# Design review: a minibinder against a Massilia NusB/RsmB/TIM44 domain protein

The target was a NusB/RsmB/TIM44 domain-containing protein from Massilia, possibly a single domain of it. Its site spanned helices and adjoining loops, mixing aromatic and aliphatic side chains with charged ones.

Target sequence: MMHSRAESDLGRVQSLRLVLYRILFTHEVTDFAGLAQTQASLIRADHDDETLERIAAALAWATNRPNFDYKSLLPYLPHSSARLYDYLCKLARALGVA

Starting binder, 93 residues: SLSPEEQLEEVLKAIAMVRELKAQSDRYTKSTVWVINQALIVLEVVEAILRSGKDEQEKVEGYKHQAKFLLELLVALNPDLAEVAERIRKHLQ

Folding the sequences together gives this model.
């Protein structure tokens, strides 16, 4: 029997999008440490272990790349790429990735 | 290109299809359900803009693009949904 493995092919870009969709409507937020702590708890609650592993890998990748254009990943992200990098680093720490 | 009224009709068809997926959430992983719910939220924003009568076509196209990315996520998480995702996408040209 052919077993489908395509379901778990969640790559880096898609994993970052999963994370960034959660802060799409956060124009007013200035406390990214608090936001990251809240979102880490919600991410753990909202995703299965396989998806959490993909999210962790994407965050680990992102924590050493301050110059990646994070703002380009989704239309209408309300923060600059530099601020998004700061958030992703804080989220990685909150999730125990970095 | 489509008038705002015609765009609304197409978006409402897409919303109905996503609601059908949501109604079967027990069949999917938590991550797939989360993506379905997020797609519905984004499409409902598009609906609200179109119903407002405001000339915000750039926002409409931007949120439609977000919805298309969510459909790509949906298929990445659950390839069995590829055909329904394509049908939804066609309403979002």
């Amino acid at each position: 029997m052919m077993h489908s493995r395509a379901e778990s092919d969640l790559g880096r870009v898609q994993s970052l999008r999963l994370v960034l969709y959660r802060i799409l409507f956060t124009h007013e937020v200035t406390d990214f440490a608090g936001l990251a702590q809240t979102q880490a708890s919600l991410i753990r609650a909202d995703h299965d272990d396989e998806t959490l592993e993909r999210i962790a890998a994407a965050l680990a990748w992102a924590t050493n790349r301050p110059n990646f254009d994070y703002k380009s990943l989704l239309p209408y992200l309300p923060h600059s790429s530099a601020r998004l990098y700061d958030y992703l680093c804080k989220l990685a720490r909150a999730l125990g990735v970095a | 290109s489509l008038s705002p009224e015609e765009q609304l009709e197409e978006v409402l068809k897409a919303i109905a299809m996503v609601r059908e997926l949501k109604a079967q959430s027990d069949r999917y992983t938590k991550s797939t359900v989360w993506v379905i719910n997020q797609a519905l939220i984004v499409l409902e924003v598009v609906e609200a803009i179109l119903r407002s009568g405001k000339d915000e076509q750039e926002k409409v196209e931007g949120y439609k693009h977000q919805a298309k990315f969510l459909l790509e996520l949906l298929v990445a998480l659950n390839p069995d949904l590829a055909e329904v995702a394509e049908r939804i996408r066609k309403h979002l040209q």

At the start, the binder's second helix set Lys30, Ser31 and Trp34 against the target's Ala45 to Thr51 stretch, with Trp34 and Gln38 reaching target Tyr21. Its third helix lay along target Leu10, Gln14, Arg17, Leu18, Tyr21, Leu24, Phe25, Pro75 and Tyr76.

All structures here were predicted, and every change in binding was a computational estimate rather than a measurement. Each step was compared with the parent sequence, meaning the best design up to that point.

## Step 1: Leu73Lys

Leu73Lys, in the binder's third helix, scored far below the parent sequence. The leucine had rested against target Gln14 and Leu18, while the variant could not be placed reliably. Lysine may have brought an unwelcome positive charge near target Arg17.

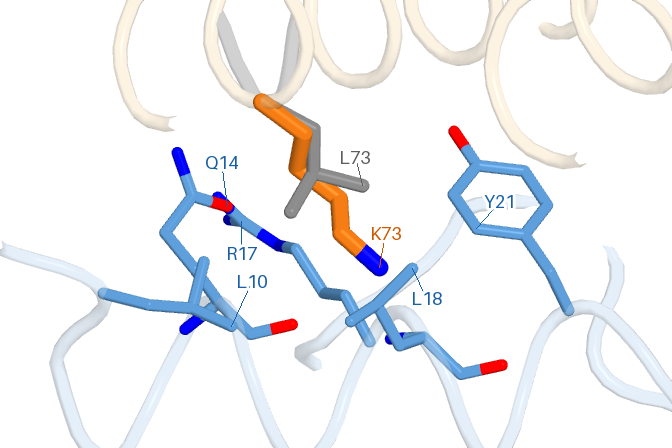
Leu73Lys laid onto the parent's pose, with the old side chain gray, the new one orange, and target residues including Gln14, Arg17 and Leu18 blue. Each close-up shows one of several predicted models, with close polar atoms joined by dashes; the discussion ignores those that don't recur across predictions.

## Step 2: Leu77Arg

One turn along the helix, Leu77Arg also scored far below the parent. Leu77 had made a nonpolar contact with target Leu10, and no dependable binding mode emerged with arginine. A long, charged side chain probably suited that leucine poorly.

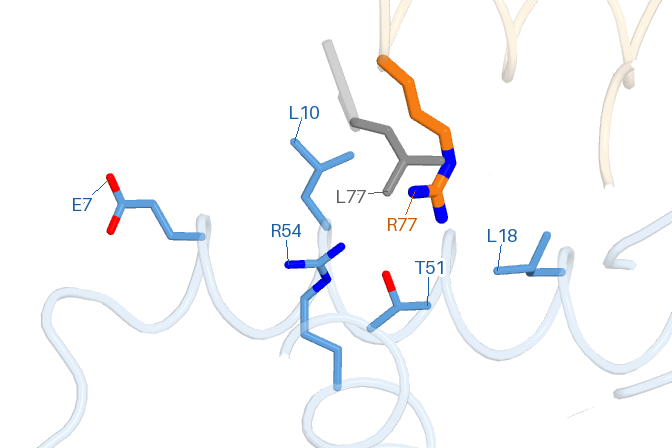
Leu77Arg with target Glu7, Leu10, Leu18, Thr51 and Arg54.

## Step 3: Ser31Asn and Phe69Glu

Together, Ser31Asn and Phe69Glu scored far below the parent. Binder Ser31 had hydrogen-bonded to target His47, Asp48 and Thr51, and Phe69 had lain against target Arg17 and Pro75. The variant's placement was uncertain, and either disturbed hydrogen bonds or the loss of the ring could have been responsible.

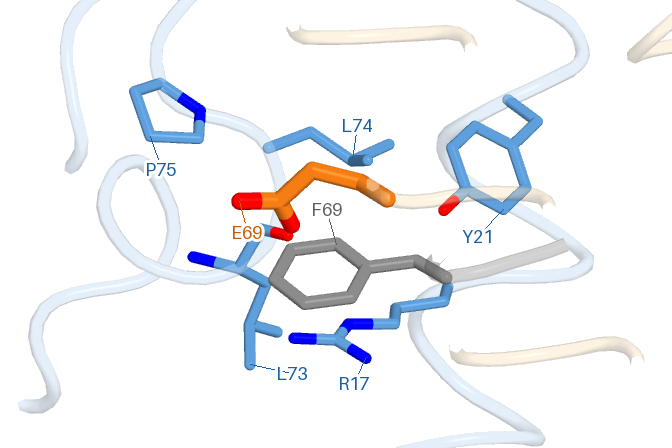
Phe69Glu with target Arg17, Tyr21 and Pro75.

## Step 4: Phe69Leu and Leu77Lys

The pairing of Phe69Leu with Leu77Lys scored far below the parent. Leu69 kept target Arg17 but lost Pro75, while Lys77 traded target Leu10 for a hydrogen bond to Thr51. Binder Trp34 also came away from target Tyr21. Step 2 made the charge at 77 a suspect, though neither swap was tested alone.

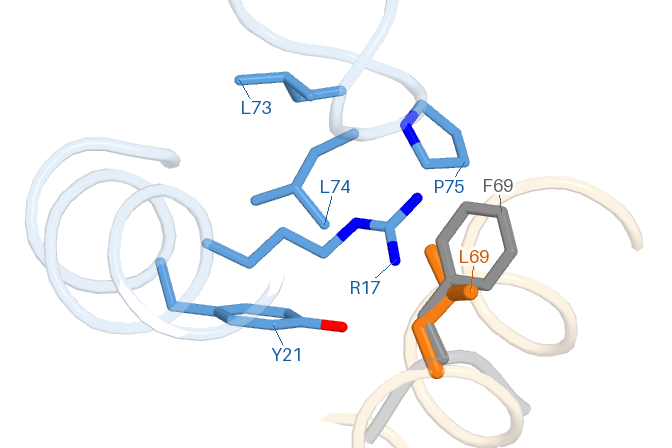
Phe69Leu beside target Arg17, Tyr21 and Pro75.

## Step 5: Gln38Ile

With Gln38Ile in the second helix, the design scored below the parent. Glutamine had leaned on target Tyr21, which isoleucine only grazed. The shorter, branched side chain apparently lacked the reach.

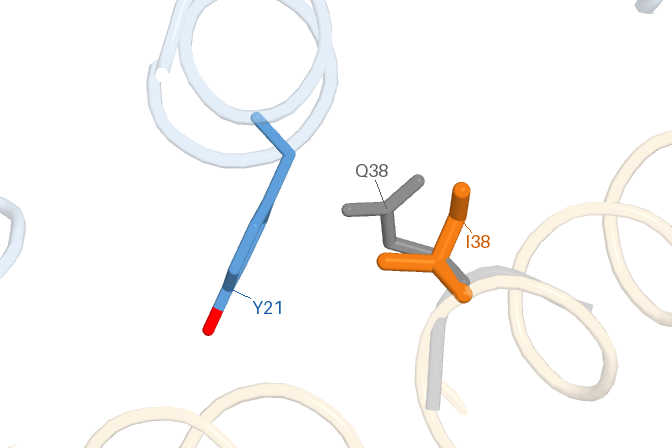
Gln38Ile and target Tyr21.

## Step 6: Phe69Trp

Phe69Trp scored about level with the parent and was not kept. The larger ring added target Leu73 and Leu74 to the contacts with Arg17 and Pro75, but binder His65 lost its hold on that proline. Gain and loss may have cancelled.

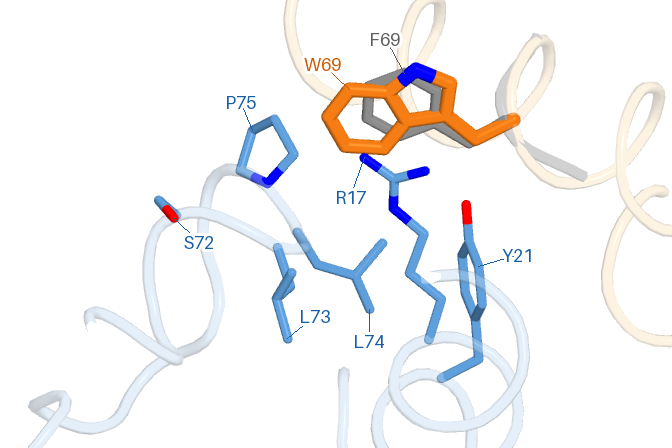
Phe69Trp among target Arg17, Leu73, Leu74 and Pro75.

## Step 7: Gln66Thr and Phe69Leu

Gln66Thr and Phe69Leu, both in the third helix, scored above the parent and were carried forward. Gln66 had touched target Leu24 and Pro75 and made hydrogen bonds with Tyr21 and the Pro75 backbone. The smaller Thr66 simply sat against Tyr21. Leu69 met target Leu74 and Pro75, where phenylalanine had met Arg17 and Pro75.

Elsewhere, binder Gln38 gained a hydrogen bond to target Tyr21, binder Glu72 formed a salt bridge with target Arg17, and binder Leu73 reached the same arginine. Smaller side chains may have let the helix settle differently, but the credit belonged to the pair.

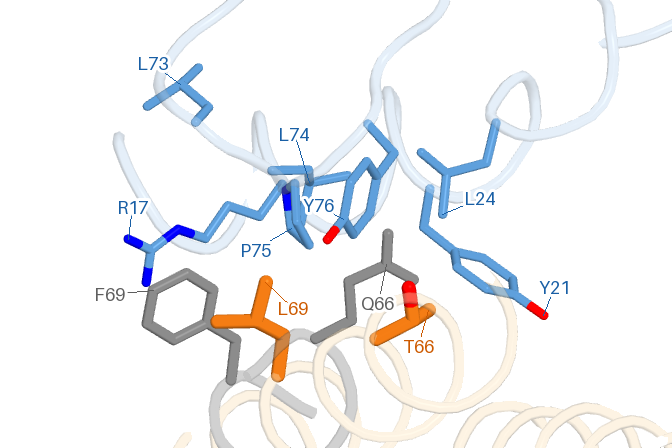
Gln66Thr and Phe69Leu with target Arg17, Tyr21, Leu24, Leu74 and Pro75.

## Step 8: Ser31Asn and Glu72Tyr

Combining Ser31Asn with Glu72Tyr gave a design that scored far below the new parent. The swaps altered the serine bonded to target His47, Asp48 and Thr51 and removed the acid paired with target Arg17. No trustworthy complex was predicted, so their effects could not be separated.

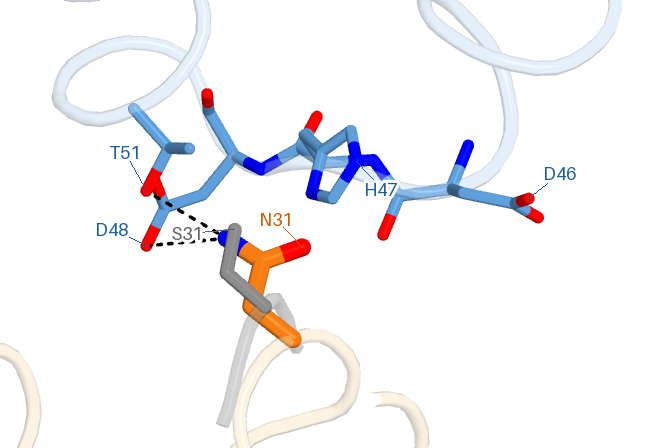
Ser31Asn with target Asp46, His47, Asp48 and Thr51.

## Step 9: His65Ser

His65Ser scored above the parent and joined the sequence. This third-helix histidine had pressed on target Pro75, which serine scarcely reached. New contacts joined binder Val45 to target Phe25 and binder Lys59 to target Tyr76, and the hydrogen bond from Gln38 moved to the backbone of target Tyr21. Binder Ser31 lost its packing against target His47, and Trp34 its hydrogen bond to target Asp46. The benefit seemed to come from a broader repositioning once the ring was gone.

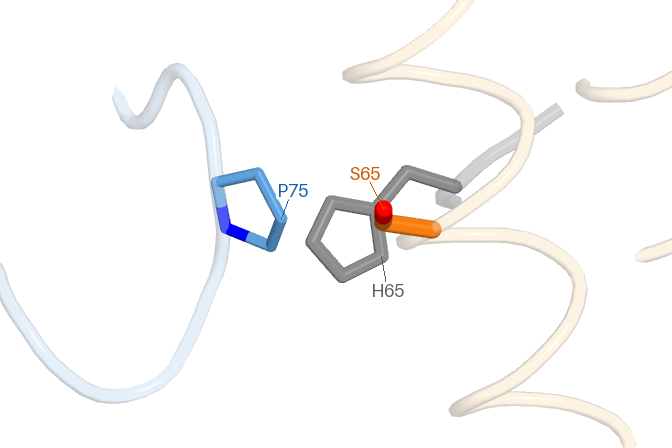
His65Ser and target Pro75.

## Step 10: Gly62Tyr

Gly62Tyr, in the third helix, scored on a par with the parent and was set aside. Glycine had only brushed target Pro75, whereas tyrosine lay against target Phe25 and Tyr76. Binder Val45 and Glu58 lost their contacts with those same residues, while Ser31 and Trp34 regained some, suggesting an even exchange.

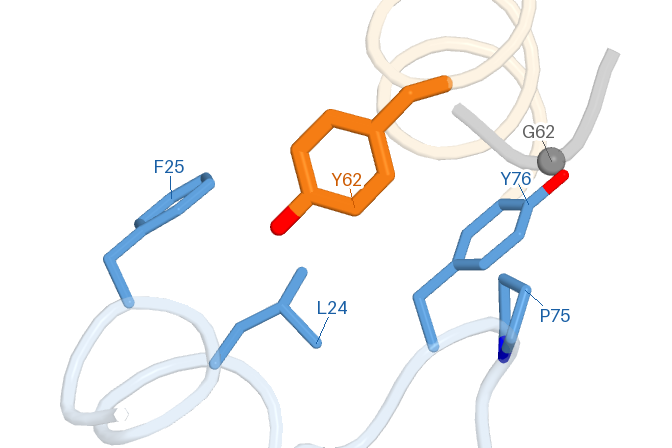
Gly62Tyr with target Leu24, Phe25, Pro75 and Tyr76.

## Step 11: Ser31Asp

The Ser31Asp variant scored much the same as the parent, so serine stayed. Aspartate preserved hydrogen bonds to target His47, Thr51 and the Asp48 backbone, but put its charge near the Asp48 side chain. Backbone hydrogen bonds involving binder Lys30, Glu58 and Leu69 were lost. Keeping most of the local network may explain the tolerance.

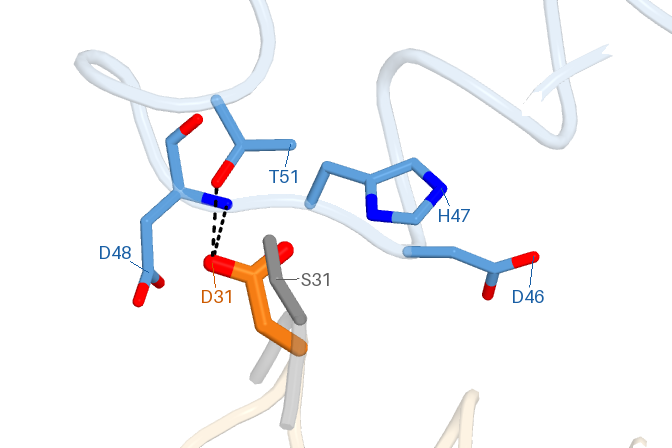
Ser31Asp beside target His47, Asp48 and Thr51.

## Step 12: Ser31Arg and Leu70Phe

Ser31Arg with Leu70Phe scored far below the parent. Binder Leu70 had packed against target Tyr21 and bonded to it through its backbone, while Ser31 had held the polar patch around target His47. Extra bulk could have crowded either place, but the predicted arrangement was too uncertain to tell.

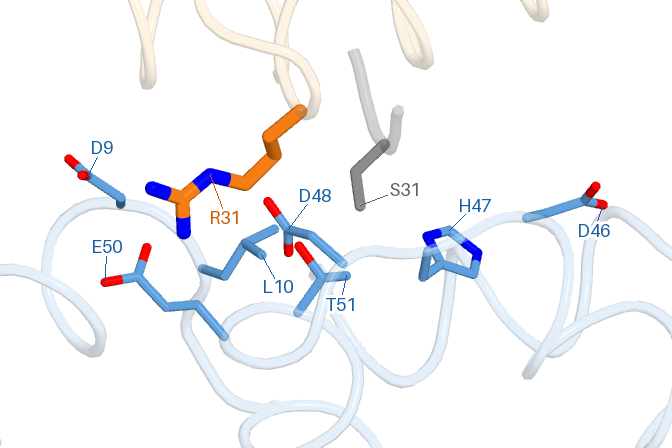
Ser31Arg with target His47, Asp48, Glu50 and Thr51.

## Step 13: Ala76Ser

Ala76Ser, late in the third helix, scored roughly even with the parent and was dropped. Alanine had skimmed target Ser8 and Leu10, and serine was similarly loose against target Ala6, Leu10 and Gln14. The hydroxyl found no firm partner.

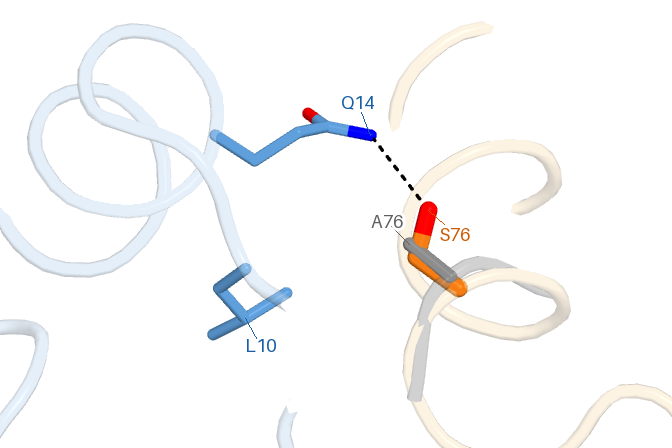
Ala76Ser with target Leu10 and Gln14.

## Step 14: Leu73Asp

The binder swap Leu73Asp scored above the parent and was retained. Leucine had by then contacted target Leu10, Gln14, Leu18 and Tyr21. Aspartate stayed against Gln14, formed a salt bridge with target Arg17 and hydrogen-bonded to Tyr21, and binder Ser31 again packed against target His47. Set beside the lysine in step 1, this suggested that the sign of the charge near Arg17 mattered, although the two swaps had different parents.

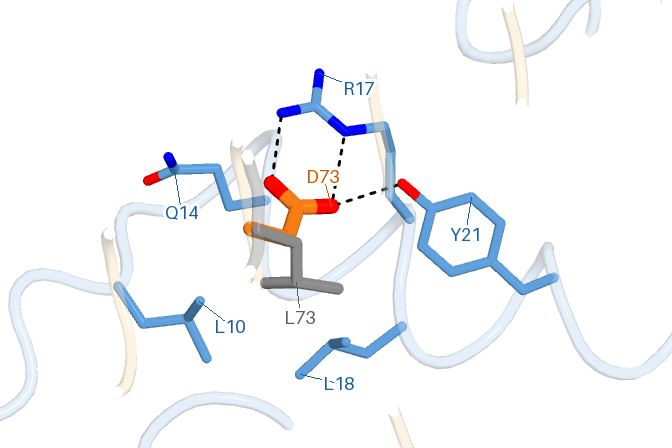
Leu73Asp among target Gln14, Arg17, Leu18 and Tyr21.

## Step 15: Gly62Leu and Leu69Asp

A design carrying Gly62Leu and Leu69Asp scored far below the parent. Leu62 gained packing with target Tyr76, but Asp69 hardly reached target Arg17 and lacked leucine's backbone hydrogen bond to target Tyr21. Binder Lys30 also lost target His47. The acid formed no salt bridge and seemed the likelier cause, though it was not isolated.

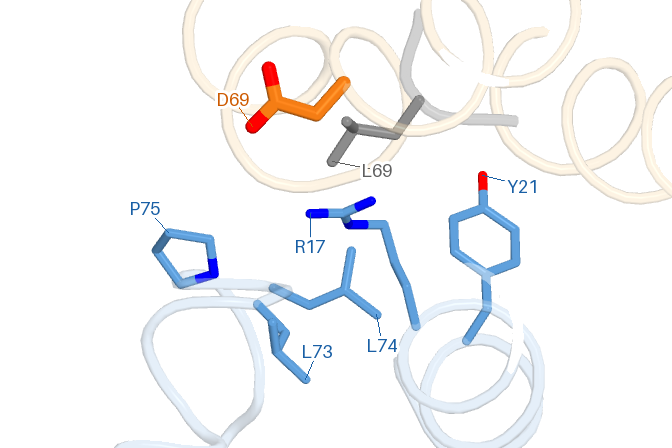
Leu69Asp with target Arg17, Tyr21 and Pro75.

## Step 16: Ile41Glu

Ile41Glu scored about equal to the parent, which stayed unchanged. Both side chains at this second-helix position made only glancing contact with target Phe25, probably too little for their chemistry to matter.

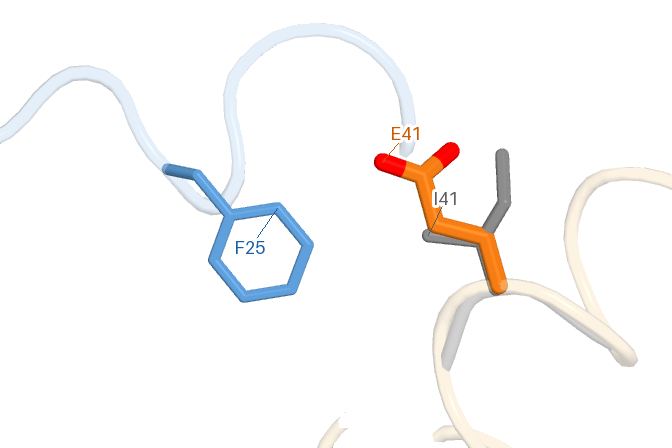
Ile41Glu and target Phe25.

## Step 17: Leu69Ile and Ala76Ser

Made together, Leu69Ile and Ala76Ser scored about level with the parent and were not adopted. Ile69 kept leucine's contacts with target Arg17 and Tyr21 and added Leu74 and Pro75, while Ser76 now hydrogen-bonded to target Gln14. The contacts did not explain the lack of gain.

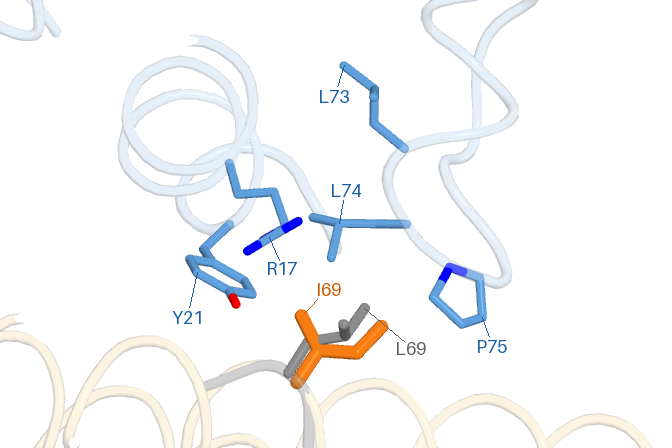
Leu69Ile with target Arg17, Tyr21, Leu74 and Pro75.

## Step 18: Asp80Ala

Asp80Ala left the design scoring about where the parent did, and aspartate remained. Neither residue at this binder loop position held a lasting contact with the target.

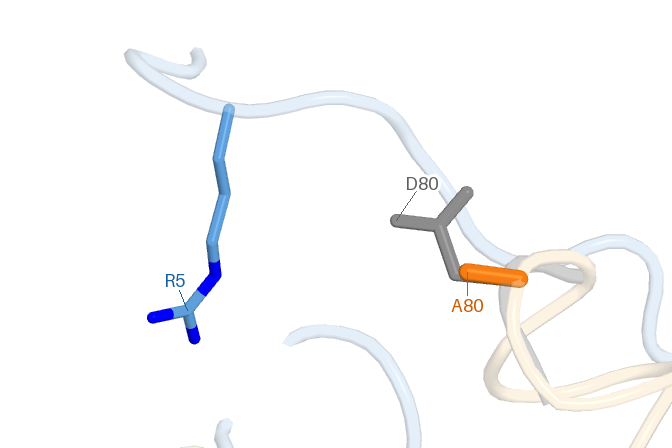
Asp80Ala and target Arg5.

## The best design

The design from step 14 ranked highest and scored far above the start, with a confidently predicted interface. It carried His65Ser, Gln66Thr, Phe69Leu and Leu73Asp.

Final sequence: SLSPEEQLEEVLKAIAMVRELKAQSDRYTKSTVWVINQALIVLEVVEAILRSGKDEQEKVEGYKSTAKLLLEDLVALNPDLAEVAERIRKHLQ

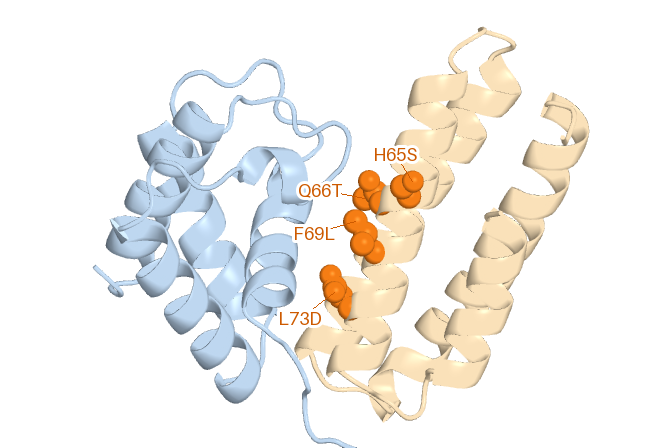
The whole final complex, with the target pale blue, the binder pale orange and the side chains that differ from the start as orange spheres.

## What this target wanted from a binder

The predictions favored an interface centred on target Tyr21 and Arg17. Binder Trp34, Gln38, Thr66 and Leu70 surrounded the tyrosine, Glu72 paired with the arginine, and Asp73 engaged both. Around that core, binder Lys30 and a compact hydrogen-bonding residue at 31, serine or aspartate, held the patch at target His47. Binder Val45 and Tyr63 covered target Phe25, and Leu77 covered target Leu10.

Along the binder's third helix, the predictions favored small residues at 65 and, together with Leu69, at 66. Position 69 accepted several nonpolar side chains. The single swaps at 41, 62, 76 and 80 changed little, and extra contacts alone did not ensure better predicted binding.

The predictions argued against positive charge at binder positions 73 or 77, and against isoleucine at 38. Acids at 69, asparagine or arginine at 31, leucine at 62, phenylalanine at 70 and tyrosine at 72 also looked best avoided, though each was seen only alongside a second swap.